Mutations in a minibinder designed against an AraC family transcriptional regulator

The target was an AraC family transcriptional regulator from a Bacteroidota bacterium, or possibly one domain of it.

Target sequence: MNYSMNEYKTIYLQDMLCNCCKRLLQMLLKEDNIEYIKVDMGTIVFSLDVDNETINTFLKKNKFKQIEDKNKIIVEQIKIAVIELVHYANNNNSIIRNSDYLMEKIGKSYQQLSNIFSEHEDQTLEKFIIAHKIEKSKRLLIQNELTLSEIAFQMGYSSVQYLSNQFKKTTGQTVSEFKKMENPNIKALDEI

Starting binder sequence: MSIEELSEEEVIERLERLIERIGYNFKSAVKGMTLEQLRKILKVLSKGEHTKDEVKFLFRLIRR

Predicted starting complex, target first:
């Protein structure tokens, strides 16, 4: 359902990059008796009946950072979409191209998304997506339930060799070196 | 009894049990956190199922 700007207030939040953030927001809103229409990763949708002072007090009390700049909102939406596709979607990387998902979800051409991301982040959109796929690959390697070939397929790589090259390029370690580590370096989703 | 009524020891005990089932290191995670922060985490983690990544992110979000 698309929410009309004239009928609802949508608040965009920085650094709300996991499903547990949704539960945190829902819990905090309930504790303050603030009604909401919807909470998703990085967004809260309010009825127009909820005044701005109530919203602003809630955000300040809980130290949430609201994003108002249109391009910074798009960057956050890109990050959320990449996390959804790579970490939360089963096998979607093997079926849906990353660019197609991002364009459909955000409603901008891939070139526009790439340009906006590069202007606001220290890396390209392509490098960001690769970094997330490699971090997911680390998690799958630790689980030790899939072969390297199956991981490459699930992450949308054309071959084991391509995954292995990207893994080494991104982490500085081979897959074999990573698997031998007693305390492997796993980045949190907001650190990527 | 609501989570707000739990003693510090009860909050820590419940949180330790929840986090250790997921395989997350409790002592590292709670270092330097206030009781109020730990209660918030416990309230979130007491509902639903959570991945290790989600727990890790929640601690980082609330700690800041």
């Amino acid at each position: 359902m698309n929410y009309s700007m004239n009928e609802y207030k949508t608040i965009y939040l920085q650094d709300m990059l996991c499903n547990c953030c949704k539960r945190l927001l829902q819990m905090l809103l309930k504790e303050d008796n603030i009604e909401y229409i919807k909470v998703d990763m990085g967004t809260i949708v309010f009825s127009l009946d909820v005044d701005n002072e109530t919203i602003n007090t809630f955000l300040k009390k809980n130290k949430f950072k609201q994003i108002e700049d249109k391009n910074k909102i798009i960057v956050e939406q890109i990050k959320i979409a990449v996390i959804e596709l790579v970490h939360y979607a089963n096998n979607n990387n093997s079926i849906i191209r990353n660019s197609d998902y991002l364009m459909e979800k955000i409603g901008k051409s891939y070139q526009q998304l790439s340009n906006i991301f590069s202007e606001h982040e220290d890396q390209t959109l392509e490098k960001f997506i690769i970094a997330h796929k490699i971090e997911k690959s680390k998690r799958l390697l630790i689980q030790n339930e899939l072969t390297l070939s199956e991981i490459a397929f699930q992450m949308g790589y054309s071959s084991v060799q391509y995954l292995s090259n990207q893994f080494k390029k991104t982490t500085g370690q081979t897959v074999s070196e990573f698997k031998k580590m007693e305390n492997p370096n796993i980045k949190a989703l907001d650190e990527i | 009894m609501s989570i707000e009524e739990l003693s510090e020891e009860e909050v820590i005990e419940r949180l330790e049990r929840l986090i250790e089932r997921i395989g997350y290191n409790f002592k590292s995670a709670v270092k330097g956190m206030t009781l109020e922060q730990l209660r918030k985490i416990l309230k979130v983690l007491s509902k639903g199922e959570h991945t290790k990544d989600e727990v890790k992110f929640l601690f980082r979000l609330i700690r800041r």

All structures and binding outcomes below came from computational prediction rather than measurement.

Design 1. With tryptophan in place of binder Arg64, the predicted interface was far less stable than in the starting design. Arg64, in the binder's terminal loop, had formed a salt bridge with target Asp15, although it also lay near the like-charged target Lys65. The variant could not be placed reliably on the target. Exchanging a charge partner for a bulky neutral ring may have caused this, and the starting design was retained.

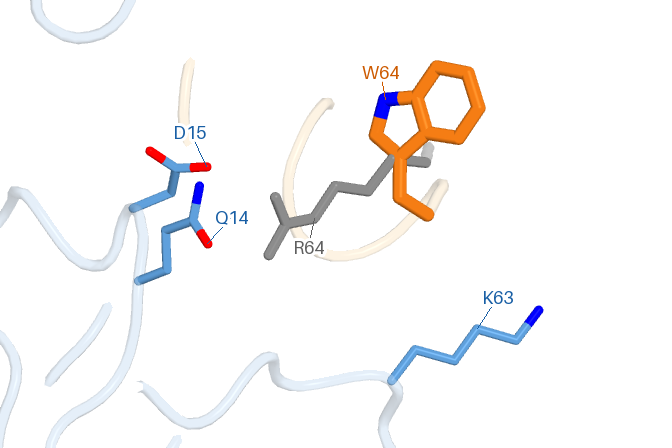
Tryptophan in place of binder Arg64, near target Gln14, Asp15 and Lys63, with the old side chain gray, the new one orange and target residues blue. Here and below, any dashes link polar atoms that lie close in one sampled model; the description keeps to bonds found in a majority of the models.

Design 2. The variant with isoleucine in place of binder Lys52 was predicted to bind more tightly than the starting design. Lys52, in the fourth helix, had made no consistent contact, whereas isoleucine packed against target Ile186. Nearby, binder Thr51 met target Arg139, binder Glu54 met target Tyr88, and binder Asp53 shifted its packing from target Arg139 to Leu189. Pairing two hydrophobic side chains probably helped seat this end of the helix. This became the best design so far, and Ile52 was carried forward.

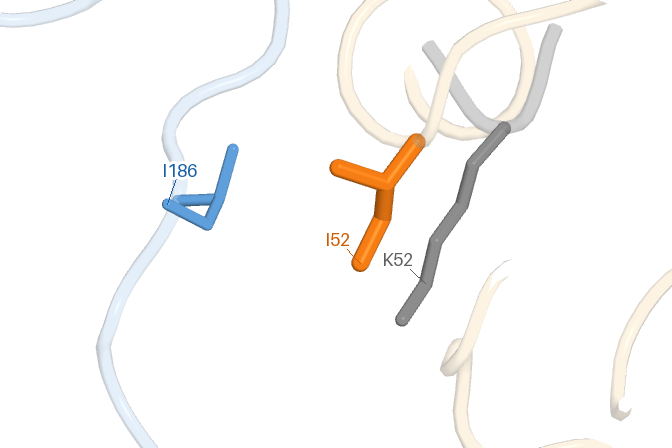
Isoleucine in place of binder Lys52, with target Ile186.

Design 3. Alanine in place of binder Leu58 pushed predicted binding sharply downward from the best design so far. Leu58, in the fourth helix, had rested against target Cys20, and with alanine no dependable binding arrangement emerged. A methyl group was probably too small to cover this nonpolar surface. Leucine was kept.

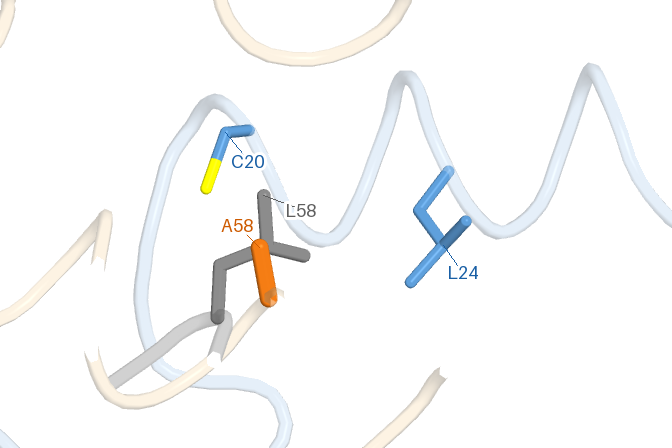
Alanine in place of binder Leu58, with target Cys20 and Leu24.

Design 4. For serine in place of binder His50, predicted binding stayed about level with the best design so far. The histidine, in the loop before the fourth helix, had packed against target Cys20, while serine hydrogen-bonded to target Arg23. Binder Ile52 gained contact with target Arg139, and binder Leu58 lost contact with target Cys20. These gains and losses apparently balanced, and the mutation was not adopted.

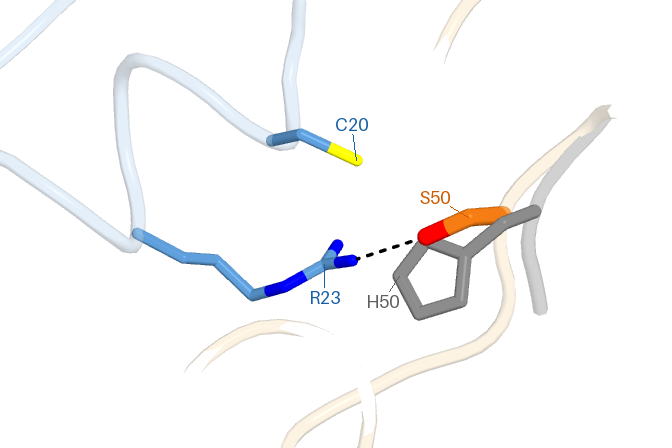
Serine in place of binder His50, with target Cys20 and Arg23.

Design 5. With phenylalanine in place of Lys40, the modelled binder held the target much less firmly than the best design so far. Lys40, in the third helix, had only grazed target Met27 and Leu28. Those hydrophobic neighbours might have suited an aromatic ring, yet the variant had no reliable bound position. The lysine's slight contacts did not explain so large a loss, though a rigid ring may have lacked room. The mutation was discarded.

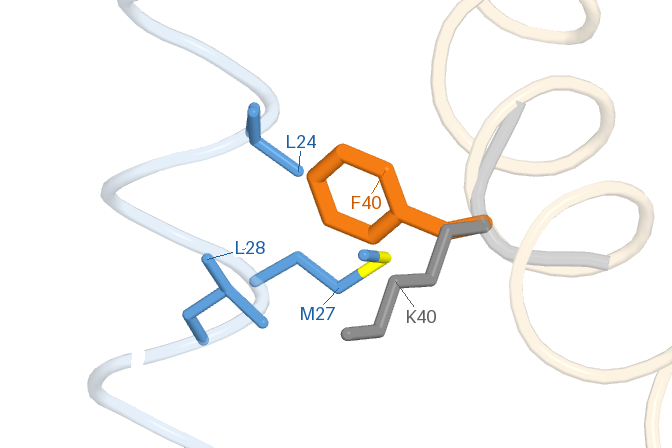
Phenylalanine in place of binder Lys40, overlaid on the earlier design's pose, with target Leu24, Met27 and Leu28.

Design 6. When phenylalanine in place of binder Lys40 was combined with tyrosine in place of binder Arg60, the predicted hold on the target weakened greatly against the best design so far. Arg60, in the fourth helix, had packed against target Asp190 and Glu191 and formed salt bridges with both, which neutral tyrosine could not do. The complex again could not be modelled with confidence. Because Phe40 alone had been as disruptive, the cost of Tyr60 remained unknown. Neither mutation was kept.

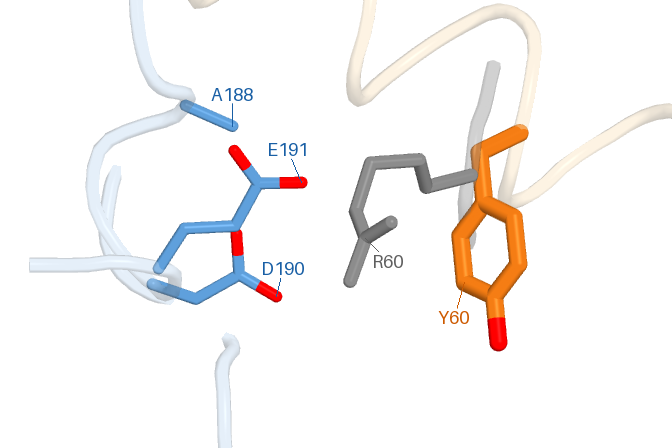
Tyrosine in place of binder Arg60, with target Ala188, Asp190 and Glu191.

Design 7. With arginine in place of binder Lys47, the modelled interface was less stable than in the best design so far. This loop lysine had packed against target Arg23, which the new arginine only brushed. Binder Asp53 regained packing with target Arg139, but binder Thr51, Ile52 and Lys56 lost theirs with target Arg139, Ile186 and Ala188, respectively. Since the charge was conserved, the decline more likely reflected this loosening around the start of the fourth helix. Lysine was retained.

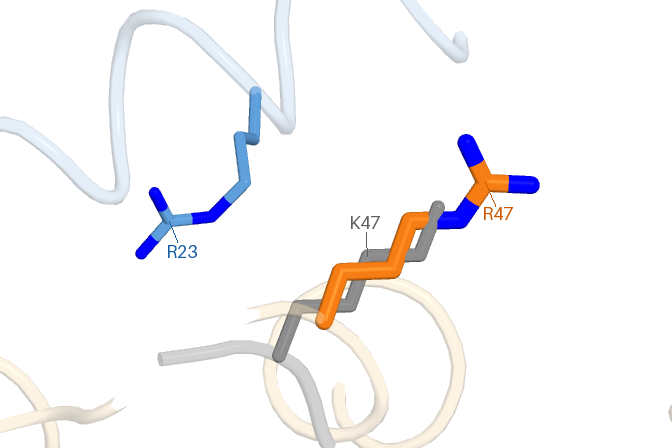
Arginine in place of binder Lys47, with target Arg23.

Design 8. The variant with phenylalanine in place of binder Leu58 was predicted to bind more tightly than the best design so far. Leucine had reached only target Cys20, whereas the ring covered both Cys20 and Leu24. Binder Glu54 gained packing with target Cys18 and a hydrogen bond to the backbone of target Cys20, while binder Arg64 lost one to the backbone of target Lys63. Together with the alanine result, this suggested that the site rewarded greater hydrophobic bulk. Phe58 joined Ile52 in the new best design so far.

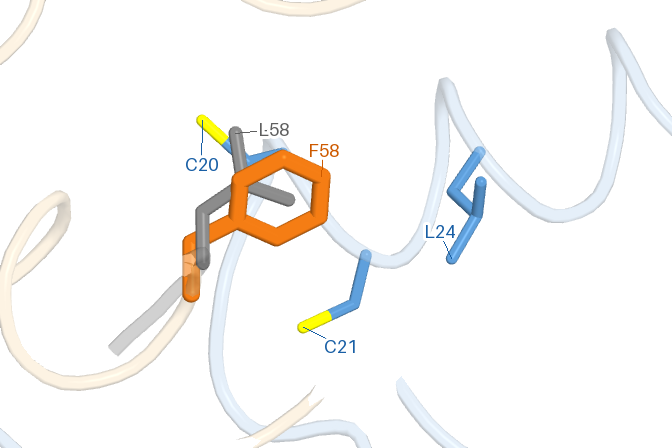
Phenylalanine in place of binder Leu58, with target Cys20, Cys21 and Leu24.

Design 9. Arginine in place of binder Lys47, now on the Phe58 background, moved predicted binding neither up nor down appreciably. Here both lysine and arginine made only glancing contact with target Arg23. Unlike in design 7, the lysine had little packing to lose, which may explain the milder result. The best design so far was unchanged.

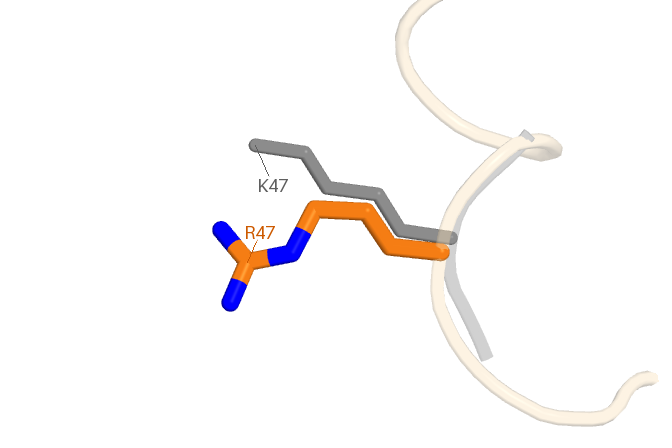
Arginine in place of binder Lys47, with no target residue close enough to be drawn.

Design 10. For valine in place of both binder Leu61 and binder Ile62, predicted binding deteriorated markedly relative to the best design so far. Near the end of the fourth helix, Leu61 had packed against target Met16 and Cys21, and Ile62 against target Leu24. Val61 kept only Met16, and Val62 scarcely reached Leu24. New packing by binder Lys40, Val44 and Asp53, against target Met27, Arg23 and Arg139 respectively, did not compensate. The shorter side chains probably left the hydrophobic patch underfilled, although their effects could not be separated. Both were discarded.

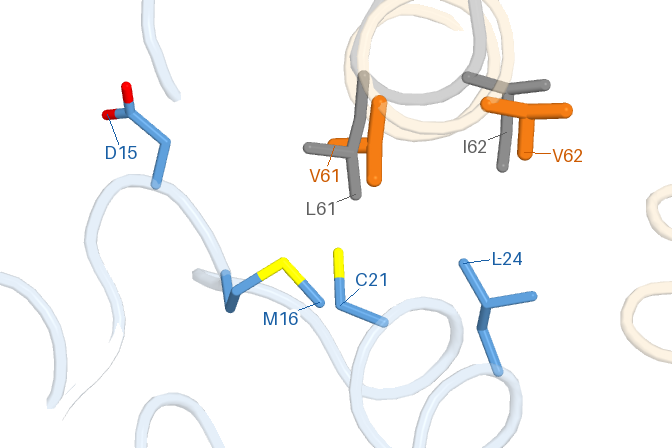
Valine in place of binder Leu61 and Ile62, with target Asp15, Met16, Cys21 and Leu24.

Design 11. With asparagine in place of Glu54, the binder was predicted to hold the target far less firmly than the best design so far. Glu54, in the fourth helix, had packed against target Cys18 and Cys20 and hydrogen-bonded to target Tyr88 and to the backbone of target Asn19 and Cys20. The variant gave no trustworthy bound structure. A shorter polar side chain may have been unable to provide either the hydrogen bonds or the packing. Glutamate was kept.

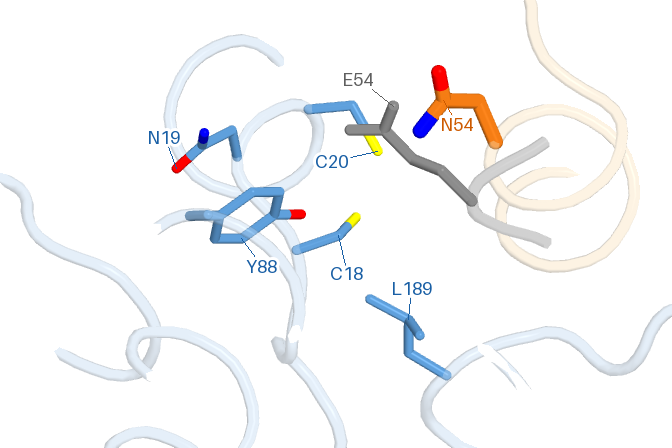
Asparagine in place of binder Glu54, with target Cys18, Asn19, Cys20, Tyr88 and Leu189.

Design 12. When methionine was put in place of binder Val44, the predicted association weakened severely compared with the best design so far. Val44, in the third helix, had nestled against target Cys20, Leu24 and Met27. With methionine, the binder's placement became uncertain. Both residues are hydrophobic, so the compact shape of valine probably mattered. The mutation was dropped.

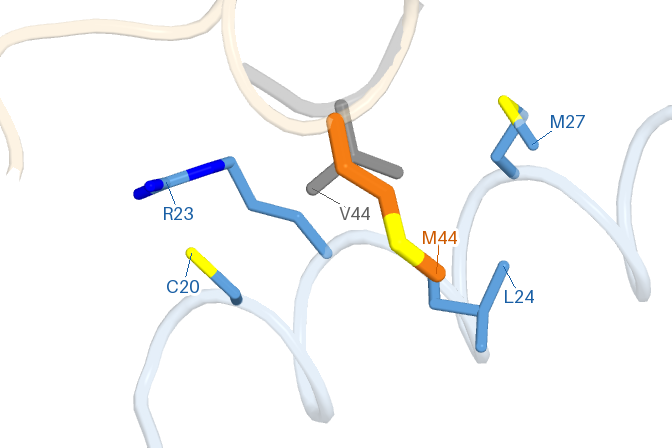
Methionine in place of binder Val44, overlaid on the earlier design's pose, with target Cys20, Arg23, Leu24 and Met27.

Design 13. With glutamine in place of binder Asp53 and histidine in place of binder Phe57, the predicted interface was more stable than in the best design so far. Both positions lay in the fourth helix. Gln53 exchanged the salt bridge with target Arg139 for a hydrogen bond and kept the packing and backbone pairing with target Leu189. It added packing against target Glu135 and Ile186 and a hydrogen bond to the Glu135 backbone. His57 lost the phenylalanine's contact with target Cys21 but still packed against target Asp15, Leu17, Cys18, Leu189 and Asp190. It also hydrogen-bonded to Asp190 and to the backbone of Asp15 and Leu17, and binder Arg60 gained packing with Asp190. Satisfying these polar groups while preserving most packing plausibly produced the gain, though neither mutation was tested alone. Both were carried forward in the new best design so far.

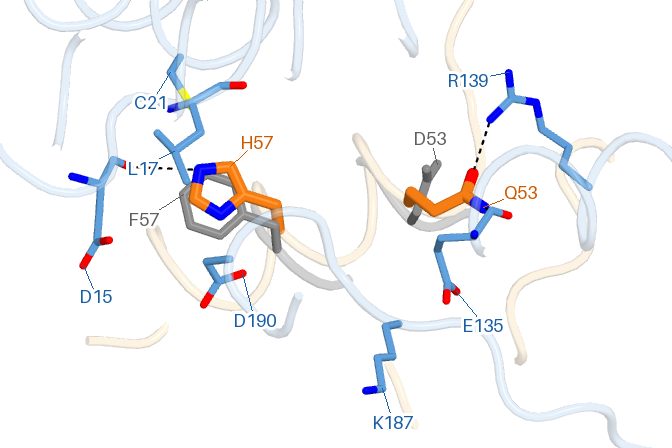
Glutamine in place of binder Asp53 and histidine in place of binder Phe57, with target Asp15, Leu17, Cys21, Glu135, Arg139, Lys187 and Asp190.

Design 14. The variant with leucine in place of binder Gln53 and valine in place of binder Glu54 was predicted to bind about as tightly as the best design so far. Leu53 gave up the side-chain hydrogen bonds but packed against target Glu135, Arg139, Ile186 and Leu189, and the backbone pairing with Leu189 survived. Val54 still touched target Cys18 and Cys20 but lost contact with target Tyr88 and the glutamate's hydrogen bonds. Binder Lys56 no longer packed against target Ile186. In this pairing, nonpolar packing apparently substituted for hydrogen bonding, so the loss with Asn54 was unlikely to reflect charge alone. Neither mutation was adopted.

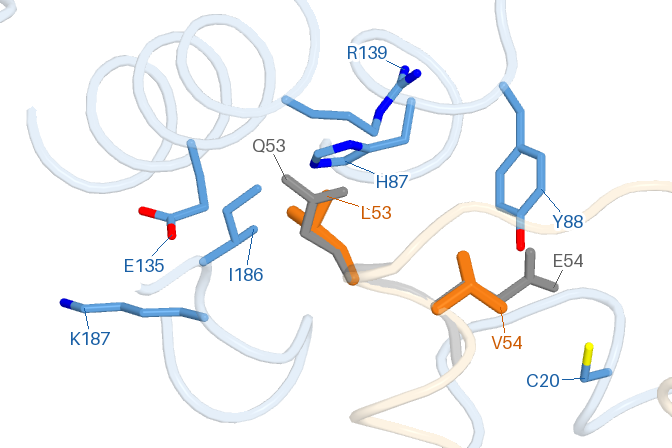
Leucine in place of binder Gln53 and valine in place of binder Glu54, with target Cys20, His87, Tyr88, Glu135, Arg139, Ile186 and Lys187.

Design 15. Valine in place of binder Ile3 left predicted binding essentially where it was in the best design so far. Neither side chain, in the N-terminal loop, made lasting contact with the target, which probably explained the indifference. Isoleucine was retained.

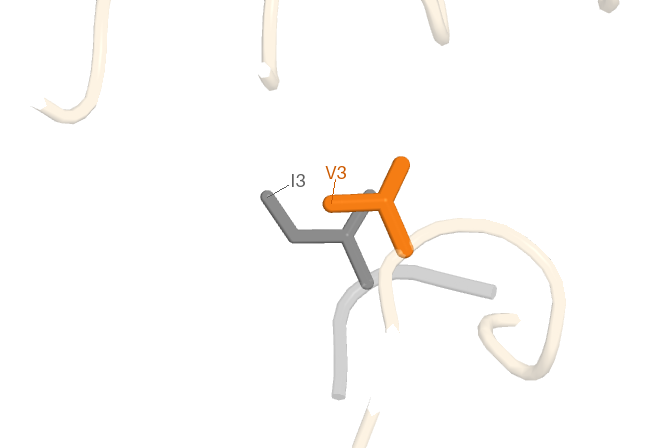
Valine in place of binder Ile3, with no target residue close enough to be drawn.

Design 16. For methionine in place of binder Val44 together with asparagine in place of binder Leu61, predicted binding fell far below the best design so far. Met44 packed against target Arg23, Leu24 and Met27 but lost the contact with Cys20 and the backbone hydrogen bond to Arg23. Asn61 traded packing against target Met16 and Cys21 for a hydrogen bond to the backbone of target Asp15. The salt bridge with target Glu31 passed from binder Lys43 to Lys40, and binder Ile62 lost target Leu24. The hydrophobic patch appeared less well covered, but since Met44 had been damaging alone, the contribution of Asn61 was unclear. Both mutations were discarded.

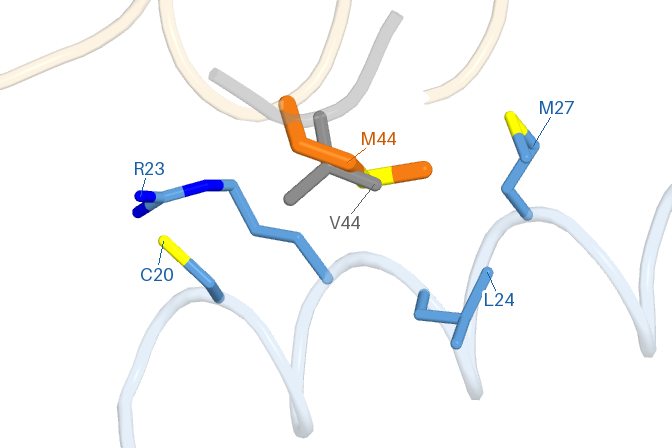
Methionine in place of binder Val44, with target Cys20, Arg23, Leu24 and Met27.

Design 13 was the best overall, carrying Ile52, Gln53, His57 and Phe58. Its interface was modelled with confidence, and its predicted binding was far better than that of the starting design.

Final binder sequence: MSIEELSEEEVIERLERLIERIGYNFKSAVKGMTLEQLRKILKVLSKGEHTIQEVKHFFRLIRR

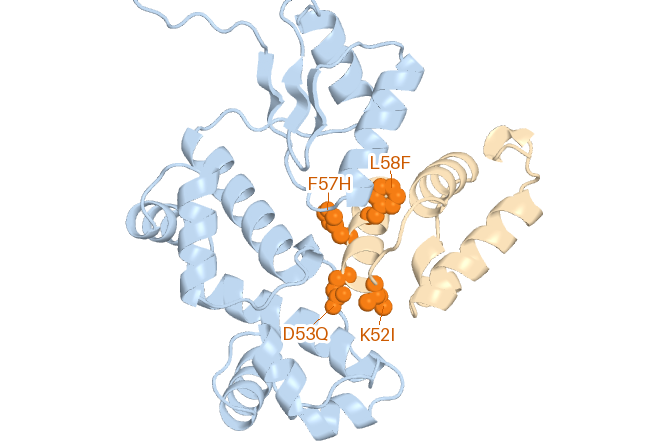
The whole final complex, with the target pale blue, the binder pale orange and side chains that differ from the start shown as orange spheres.

The predictions favored a binder whose fourth helix, supported by the third, closely covered the hydrophobic patch of target Met16, Cys20, Cys21, Leu24 and Met27. On the binder, this meant a large hydrophobic residue such as phenylalanine at 58, compact valine at 44, and leucine and isoleucine at 61 and 62. Isoleucine at 52 added a contact with target Ile186.

At the more polar sites, the predictions favored side chains that both packed and hydrogen-bonded: binder Gln53 beside target Glu135 and Arg139, together with binder His57 between target Asp15, Leu17 and Asp190. Glutamate suited binder position 54, although leucine at 53 with valine at 54 did about as well. The favored design also kept salt bridges from binder Lys43 to target Glu31, binder Arg60 to target Asp190 and Glu191, and binder Arg64 to target Asp15.

The predictions disfavored shrinking binder position 58, or 61 and 62 together, and also went against methionine at 44, asparagine at 54, phenylalanine at 40 and tryptophan at 64. The substitutions tried at 3, 47 and 50 offered no predicted gain.